# Shaping a nanobody against a VOC family protein

The nanobody covers a patch of strands and loops on a VOC family protein from Alphaproteobacteria, where charged side chains mingle with hydrophobic ones and exposed backbone.

Target sequence: MRLAHISIKVDDLEAAGEFYENVLGFRDVRSGVNRDHYSRHMTDGNIDLALIKYQEGATSLDSQVGGDGPCIHHVGFEVDDLEKWKAQIEDLGLEIISEPGVIPIKFVAPGGHIAEVAPAHHFDLEPR

Starting nanobody: EVQLVESGGGVVQPGGSLRLSCAASGFTISGTPLYWYRQAAGIERELIASIGSDGSTNYVDSVKGRFTISRDNSENTMYLQMNSLRAEDTGLYYCAADFYEGGYSDDDYGDMYWGQGTLVTVSS

This is the structural model for those sequences.
Amino acid sequence: MRLAHISIKVDDLEAAGEFYENVLGFRDVRSGVNRDHYSRHMTDGNIDLALIKYQEGATSLDSQVGGDGPCIHHVGFEVDDLEKWKAQIEDLGLEIISEPGVIPIKFVAPGGHIAEVAPAHHFDLEPR
Amino acid sequence: EVQLVESGGGVVQPGGSLRLSCAASGFTISGTPLYWYRQAAGIERELIASIGSDGSTNYVDSVKGRFTISRDNSENTMYLQMNSLRAEDTGLYYCAADFYEGGYSDDDYGDMYWGQGTLVTVSS
């Protein structure tokens, strides 16, 4: 198990991207439209950093995380046995918020923040 | 090979109706999250309607009450019924499927399968 992914909801994708790229030395992995948001995935070689911005008027539960402003949206973990971890999440009575058959498995962690679990090597650390 | 093919676009007057189709091949649409996007000139694609694995539907406010997403599993086809069309509805309409080979849909990267788009023009 490792912390592999951080998603940050931002107001200004260009400004945030320039900071991570030009000041912190992150490299682009890939970008694109993902459901009701645009995402820019970047990496330092260890972690996938996703900068996300929801389309105007988005109404999904995910778009409402953190209210109207920017926030750390969720954290993601790579695990060796996804089904074992799904069963543990369920045994703890935690709310799974991702649809059945979707990976990562996203849930409300104790304390109220959003977390997810994915298989080993799920998050890309190189451009596709 | 996974493919999505849109059809049904065309030129229509304000207040008119169109029905778009998205025929899928290479996978079964039953239980697959499906989406309609709209792209006006010079603007990013925007999600306008979705139908989830459980059949639940969602719409952005600008189309709610005018557009209806549906699917027909027996024809492996998704539809978008567009009523009361307005000039601002003009654009290229894409269908997309959140299908991940290996039996899971991928929530992270926007690696959805896309159609080629069908053009809708609303003009007087």

Every structure and outcome here is computed, and none is measured. Numbering runs sequentially along each chain, not by an antibody scheme. Residues belong to the binder unless marked as the target's. Each design modifies the incumbent, the best design so far.

## Design 1

Q: Are G52Q and T57I in CDR2, with Y100D in CDR3, tolerated without loss of affinity?

A: Yes, predicted affinity is about unchanged. Position 52 grazes target Glu99 and now also target Val102. Position 57 makes no lasting contact either way, and position 100 loses a faint touch on target Ile103. The starting design remains the incumbent.

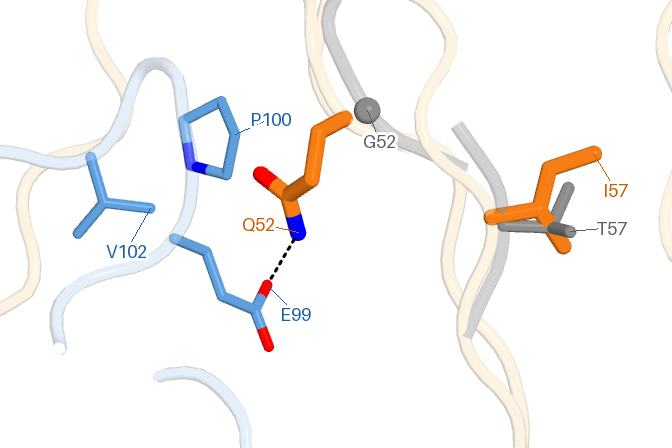
G52Q and T57I with target Glu99, Pro100 and Val102, the old binder overlaid on the new pose (old side chains gray, new orange, target blue). The close-ups each come from a single predicted structure, whose polar contacts are dashed; some don't hold up in repeat predictions, and the text doesn't count them.

## Design 2

Q: Do Y104M and D108V in CDR3 cost us any binding?

A: Yes, predicted binding falls. In the incumbent, Tyr104 hydrogen-bonds to target Glu83 and rests against target Gly101 and Ile103, while Asp108 hydrogen-bonds to target His122. The nonpolar replacements probably forfeit those bonds, but the variant cannot be placed reliably.

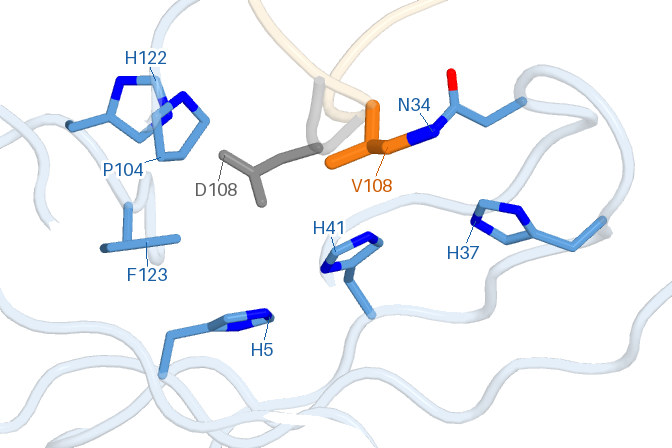
D108V with target Asn34, His41, His122 and Phe123.

## Design 3

Q: Up, down, or flat: how do D107H and Y109D in CDR3 affect binding?

A: Flat, by prediction. His107 keeps the backbone hydrogen bonds but loses salt bridges to target Arg35 and Lys106. It also removes a like charge near target Asp62 and Glu116, which may compensate. Asp109 gives up tyrosine's packing against target Arg30, His41 and Phe123 for a backbone hydrogen bond to that arginine. Neither substitution is kept.

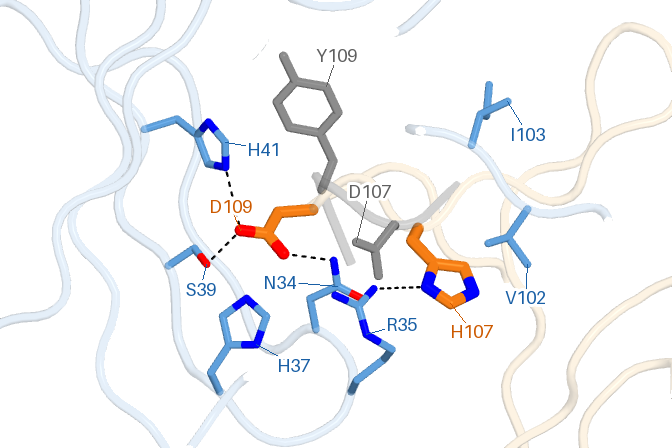
D107H and Y109D with target Asn34, Arg35, His41 and Val102.

## Design 4

Q: Does CDR3 tolerate D107S and Y109W?

A: Yes, modelled affinity holds. Ser107 loses aspartate's salt bridges but retains backbone bonds to target Asn34 and Ile103. Trp109 covers more than tyrosine did, adding target Val29, Asp48 and His122. Loss and gain may cancel, and the incumbent stands.

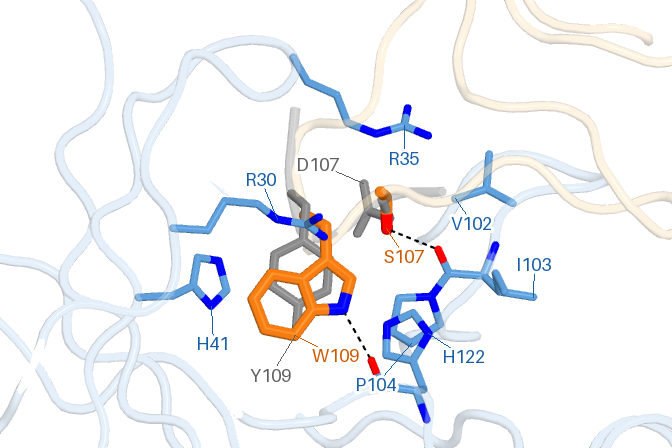
Y109W and D107S with target Arg30, Arg35, His41 and His122.

## Design 5

Q: Is there a binding cost to S105Q, Y109Q and M112D in CDR3?

A: Yes, binding is predicted to weaken. Ser105 had paired with the backbone of target Gly101 and Ile103, Tyr109 had supplied aromatic packing, and Met112 had only brushed target Val33 and Arg35. With no dependable pose, the cause stays open.

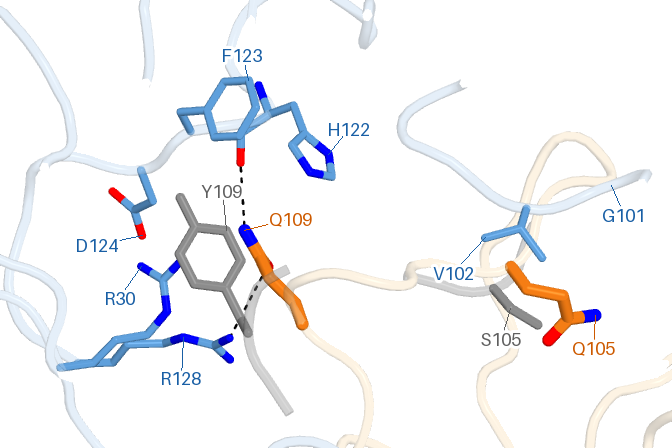
Y109Q and S105Q with target Arg30, Gly101, Val102 and Phe123.

## Design 6

Q: Do D98Y and D107S in CDR3 send binding up, send it down, or leave it flat?

A: Down, in the prediction. Asp98 had no stable target contact, and the new contacts are uncertain. Ser107 was tolerated in design 4, which casts suspicion on bulky Tyr98, although Trp109 may have masked the serine's cost there.

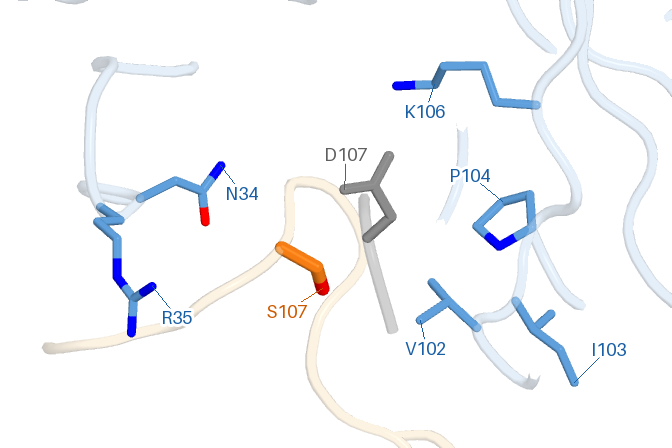
D107S with target Asn34, Arg35 and Lys106.

## Design 7

Q: Are Y104V, D108I and G110L in CDR3 tolerated?

A: No, predicted affinity drops sharply. No trustworthy pose emerges. As in design 2, the hydrogen-bonding side chains at 104 and 108 become purely hydrophobic. Leucine may also crowd the loop where Gly110 skimmed target Val33 and Asn34.

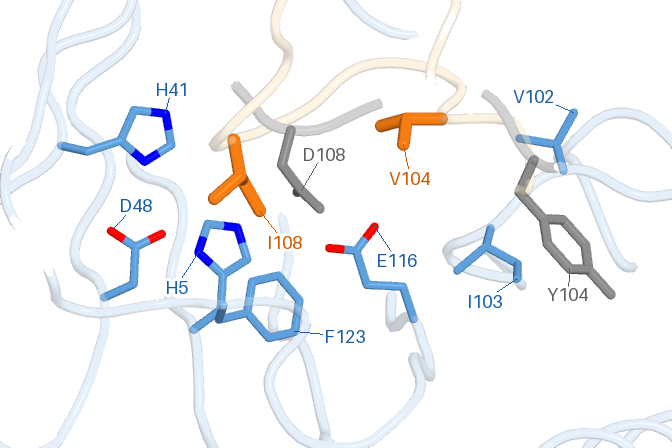
D108I and Y104V with target His41, Ile103 and Phe123.

## Design 8

Q: Do Y35W in CDR1 and D108E in CDR3 cost us anything?

A: Yes, computed binding declines. Tyr35 had lain against target Arg35, and Asp108 against target Pro104 and Phe123. Both replacements keep similar chemistry but add size, so crowding is plausible, though the pose is too uncertain to confirm it.

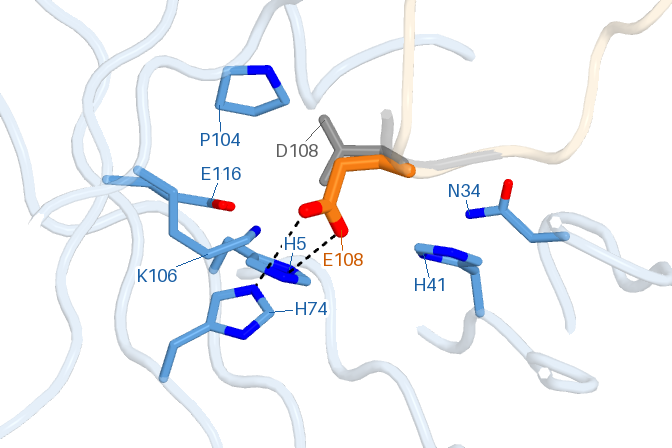
D108E with target His41, Pro104 and Glu116.

## Design 9

Q: Up, down, or flat: what do F99K and Y100I in CDR3 do to binding?

A: Up, as modelled. Neither new residue holds a target contact, and of the old pair only Tyr100 grazed target Ile103. Elsewhere, Tyr109 gains hydrogen bonds to target Arg30 and Asp48, and Asp108 trades packing on target Phe123 for target His41. The benefit may therefore be indirect, through loop shape. This design becomes the incumbent.

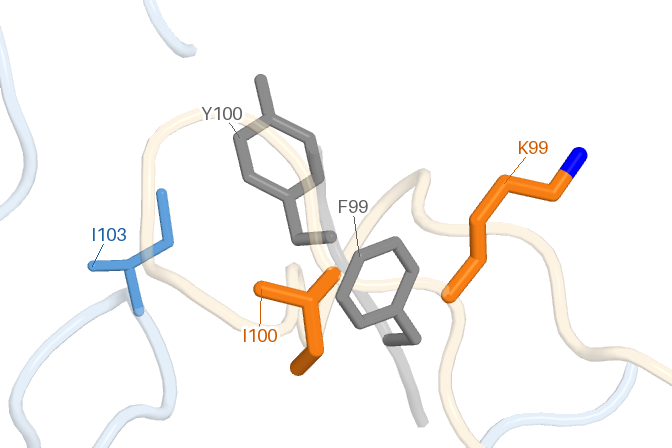
Y100I and F99K with target Ile103.

## Design 10

Q: Can CDR3 take E101Y, D107W and M112Q without losing affinity?

A: Yes, and predicted affinity even improves. Trp107 gives up aspartate's salt bridges, extends its packing from target Val102 to target Arg35 and Glu99, and gains backbone hydrogen bonds to target Asn34 and Arg35. A broad indole ring can lie along the carbon stems of charged side chains. Position 101 stays out of steady contact and position 112 remains marginal. All three substitutions carry forward.

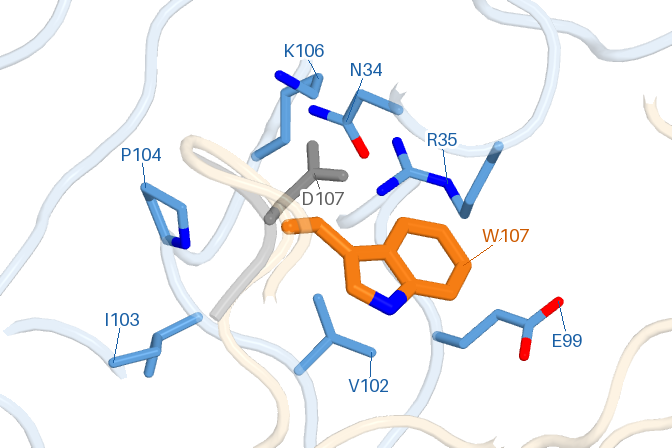
D107W with target Asn34, Arg35, Glu99 and Val102.

## Design 11

Q: Does pairing T57I in CDR2 with the reversion W107D cost any binding?

A: Yes, expected binding falls. Asp107 regains a salt bridge to target Arg35, but loses the wider packing and sits near the like charge of target Asp62. Ile57 makes no steady contact and was tolerated in design 1, so losing tryptophan is the likely cause. Trp107 stays.

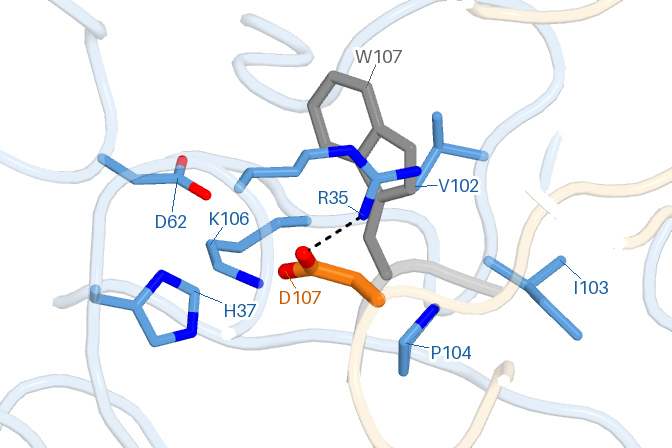
W107D with target Arg35, Asp62 and Val102.

## Design 12

Q: Up, down, or flat: how does binding respond to Y109K and D111E in CDR3?

A: Up, by a large predicted margin. Tyr109 had hydrogen-bonded to the backbone of target Asp124. Lys109 instead forms a salt bridge with that residue and bonds to the backbone of target His122, despite lying near positive target Arg30. Position 111 loses its salt bridge to that arginine, while Asp108 gains one. This rearranged charge pairing may explain the gain, and both substitutions join the incumbent.

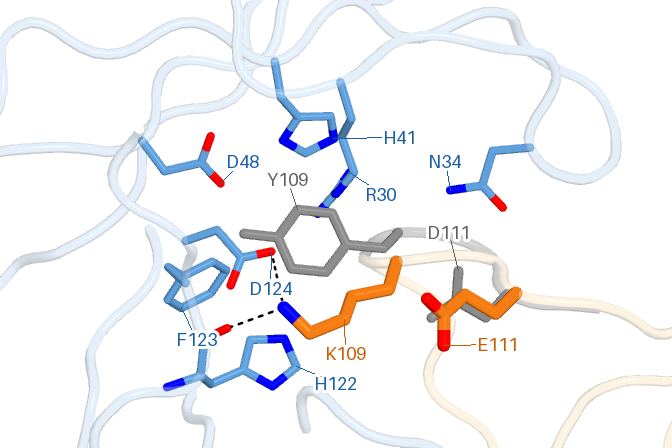
Y109K and D111E with target Arg30, His122 and Asp124.

## Design 13

Q: Are S53A in CDR2, and Y104W and G110R in CDR3, tolerated?

A: No, much predicted affinity is lost. Tyr104 had nestled against target Leu82, Gly101 and Ile103 while bonding to target Glu83. Ser53 and Gly110 made only glancing contacts. Tryptophan or arginine may be too large, but no reliable pose is available to tell.

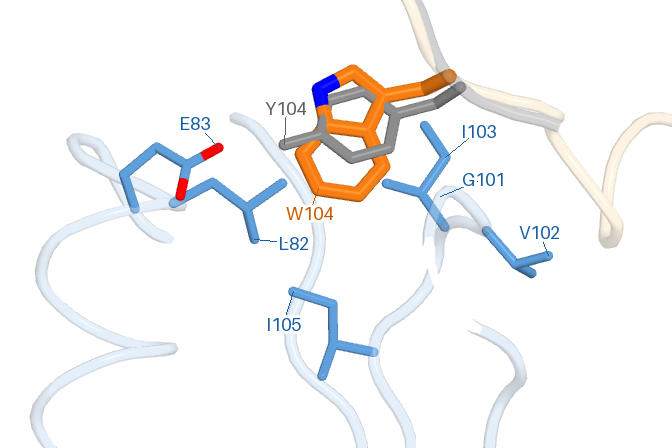
Y104W with target Leu82, Glu83 and Ile103.

## Design 14

Q: Do D54N and Y59K in CDR2, with Y104N in CDR3, cost us binding?

A: Yes, the computed loss is large. Asp54 had sat near the like charge of target Glu99, and Tyr59 had made a backbone hydrogen bond to target Thr59. Asn104 lacks tyrosine's ring and reach, a plausible cause, though the variant's placement is unresolved.

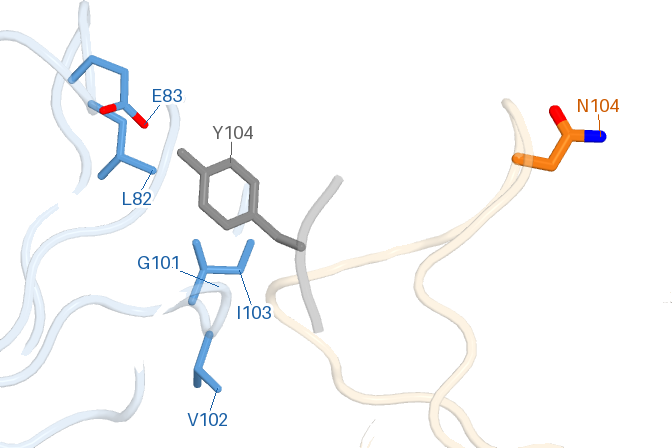
Y104N overlaid on the earlier design's pose, with target Leu82, Glu83 and Ile103.

## Design 15

Q: Up, down, or flat: where do Y35F in CDR1 and K109Q in CDR3 take binding?

A: Down, and steeply in the prediction. Phe35 still lies against target Arg35, as tyrosine did. Neutral Gln109 loses the links to target Asp124 and His122, contacting target His41, Phe123 and Asp48 instead. The missing charge is the likelier cause, though it is not tested alone.

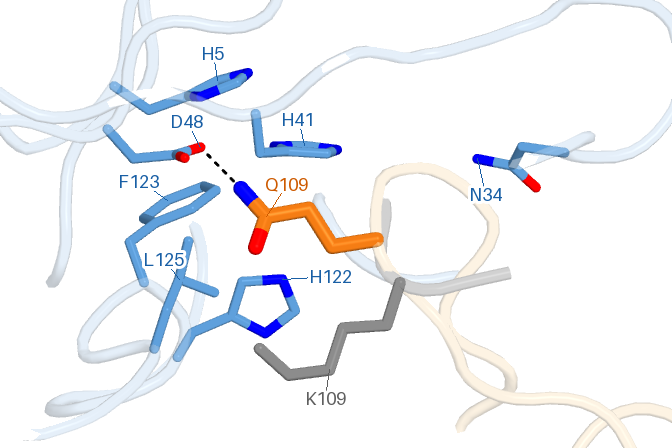
K109Q with target His41, Asp48, His122 and Phe123.

## What this target wants

Design 12 is the overall best, predicted to bind far better than the start. It carries F99K, Y100I, E101Y, D107W, Y109K, D111E and M112Q.

Final nanobody: EVQLVESGGGVVQPGGSLRLSCAASGFTISGTPLYWYRQAAGIERELIASIGSDGSTNYVDSVKGRFTISRDNSENTMYLQMNSLRAEDTGLYYCAADKIYGGYSDWDKGEQYWGQGTLVTVSS

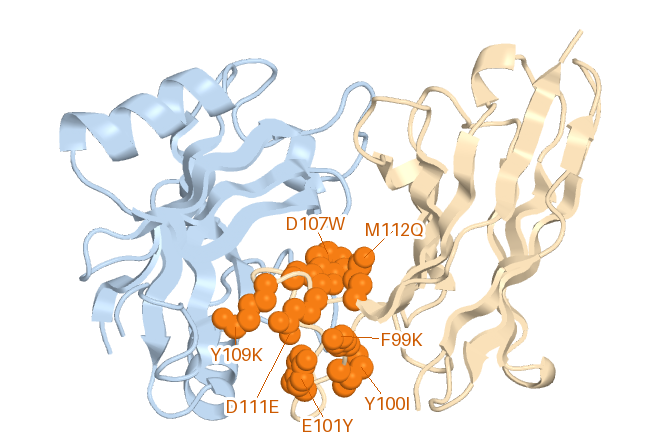
The final complex, with the target pale blue, the binder pale orange and side chains that differ from the start as orange spheres.

The predictions favor an interface led by CDR3, whose backbone at 105 and 107 pairs with the target loop around Ile103. Tyr35, Tyr37 and Leu47 add support around target Arg35. Position 107 appears to prefer a large aromatic, since designs with histidine or serine there bring no gain. Position 109 does best with a long, positive side chain reaching target Asp124, introduced together with Glu111. Lys99 and Ile100 help as a pair despite lacking steady contacts.

The predictions also favor keeping Tyr104, for its ring and hydrogen bond, and the short, acidic Asp108. Every design replacing either fares worse, although always alongside other substitutions. With the same caveat, they argue against bulk at 98 or 110 and glutamine at 109.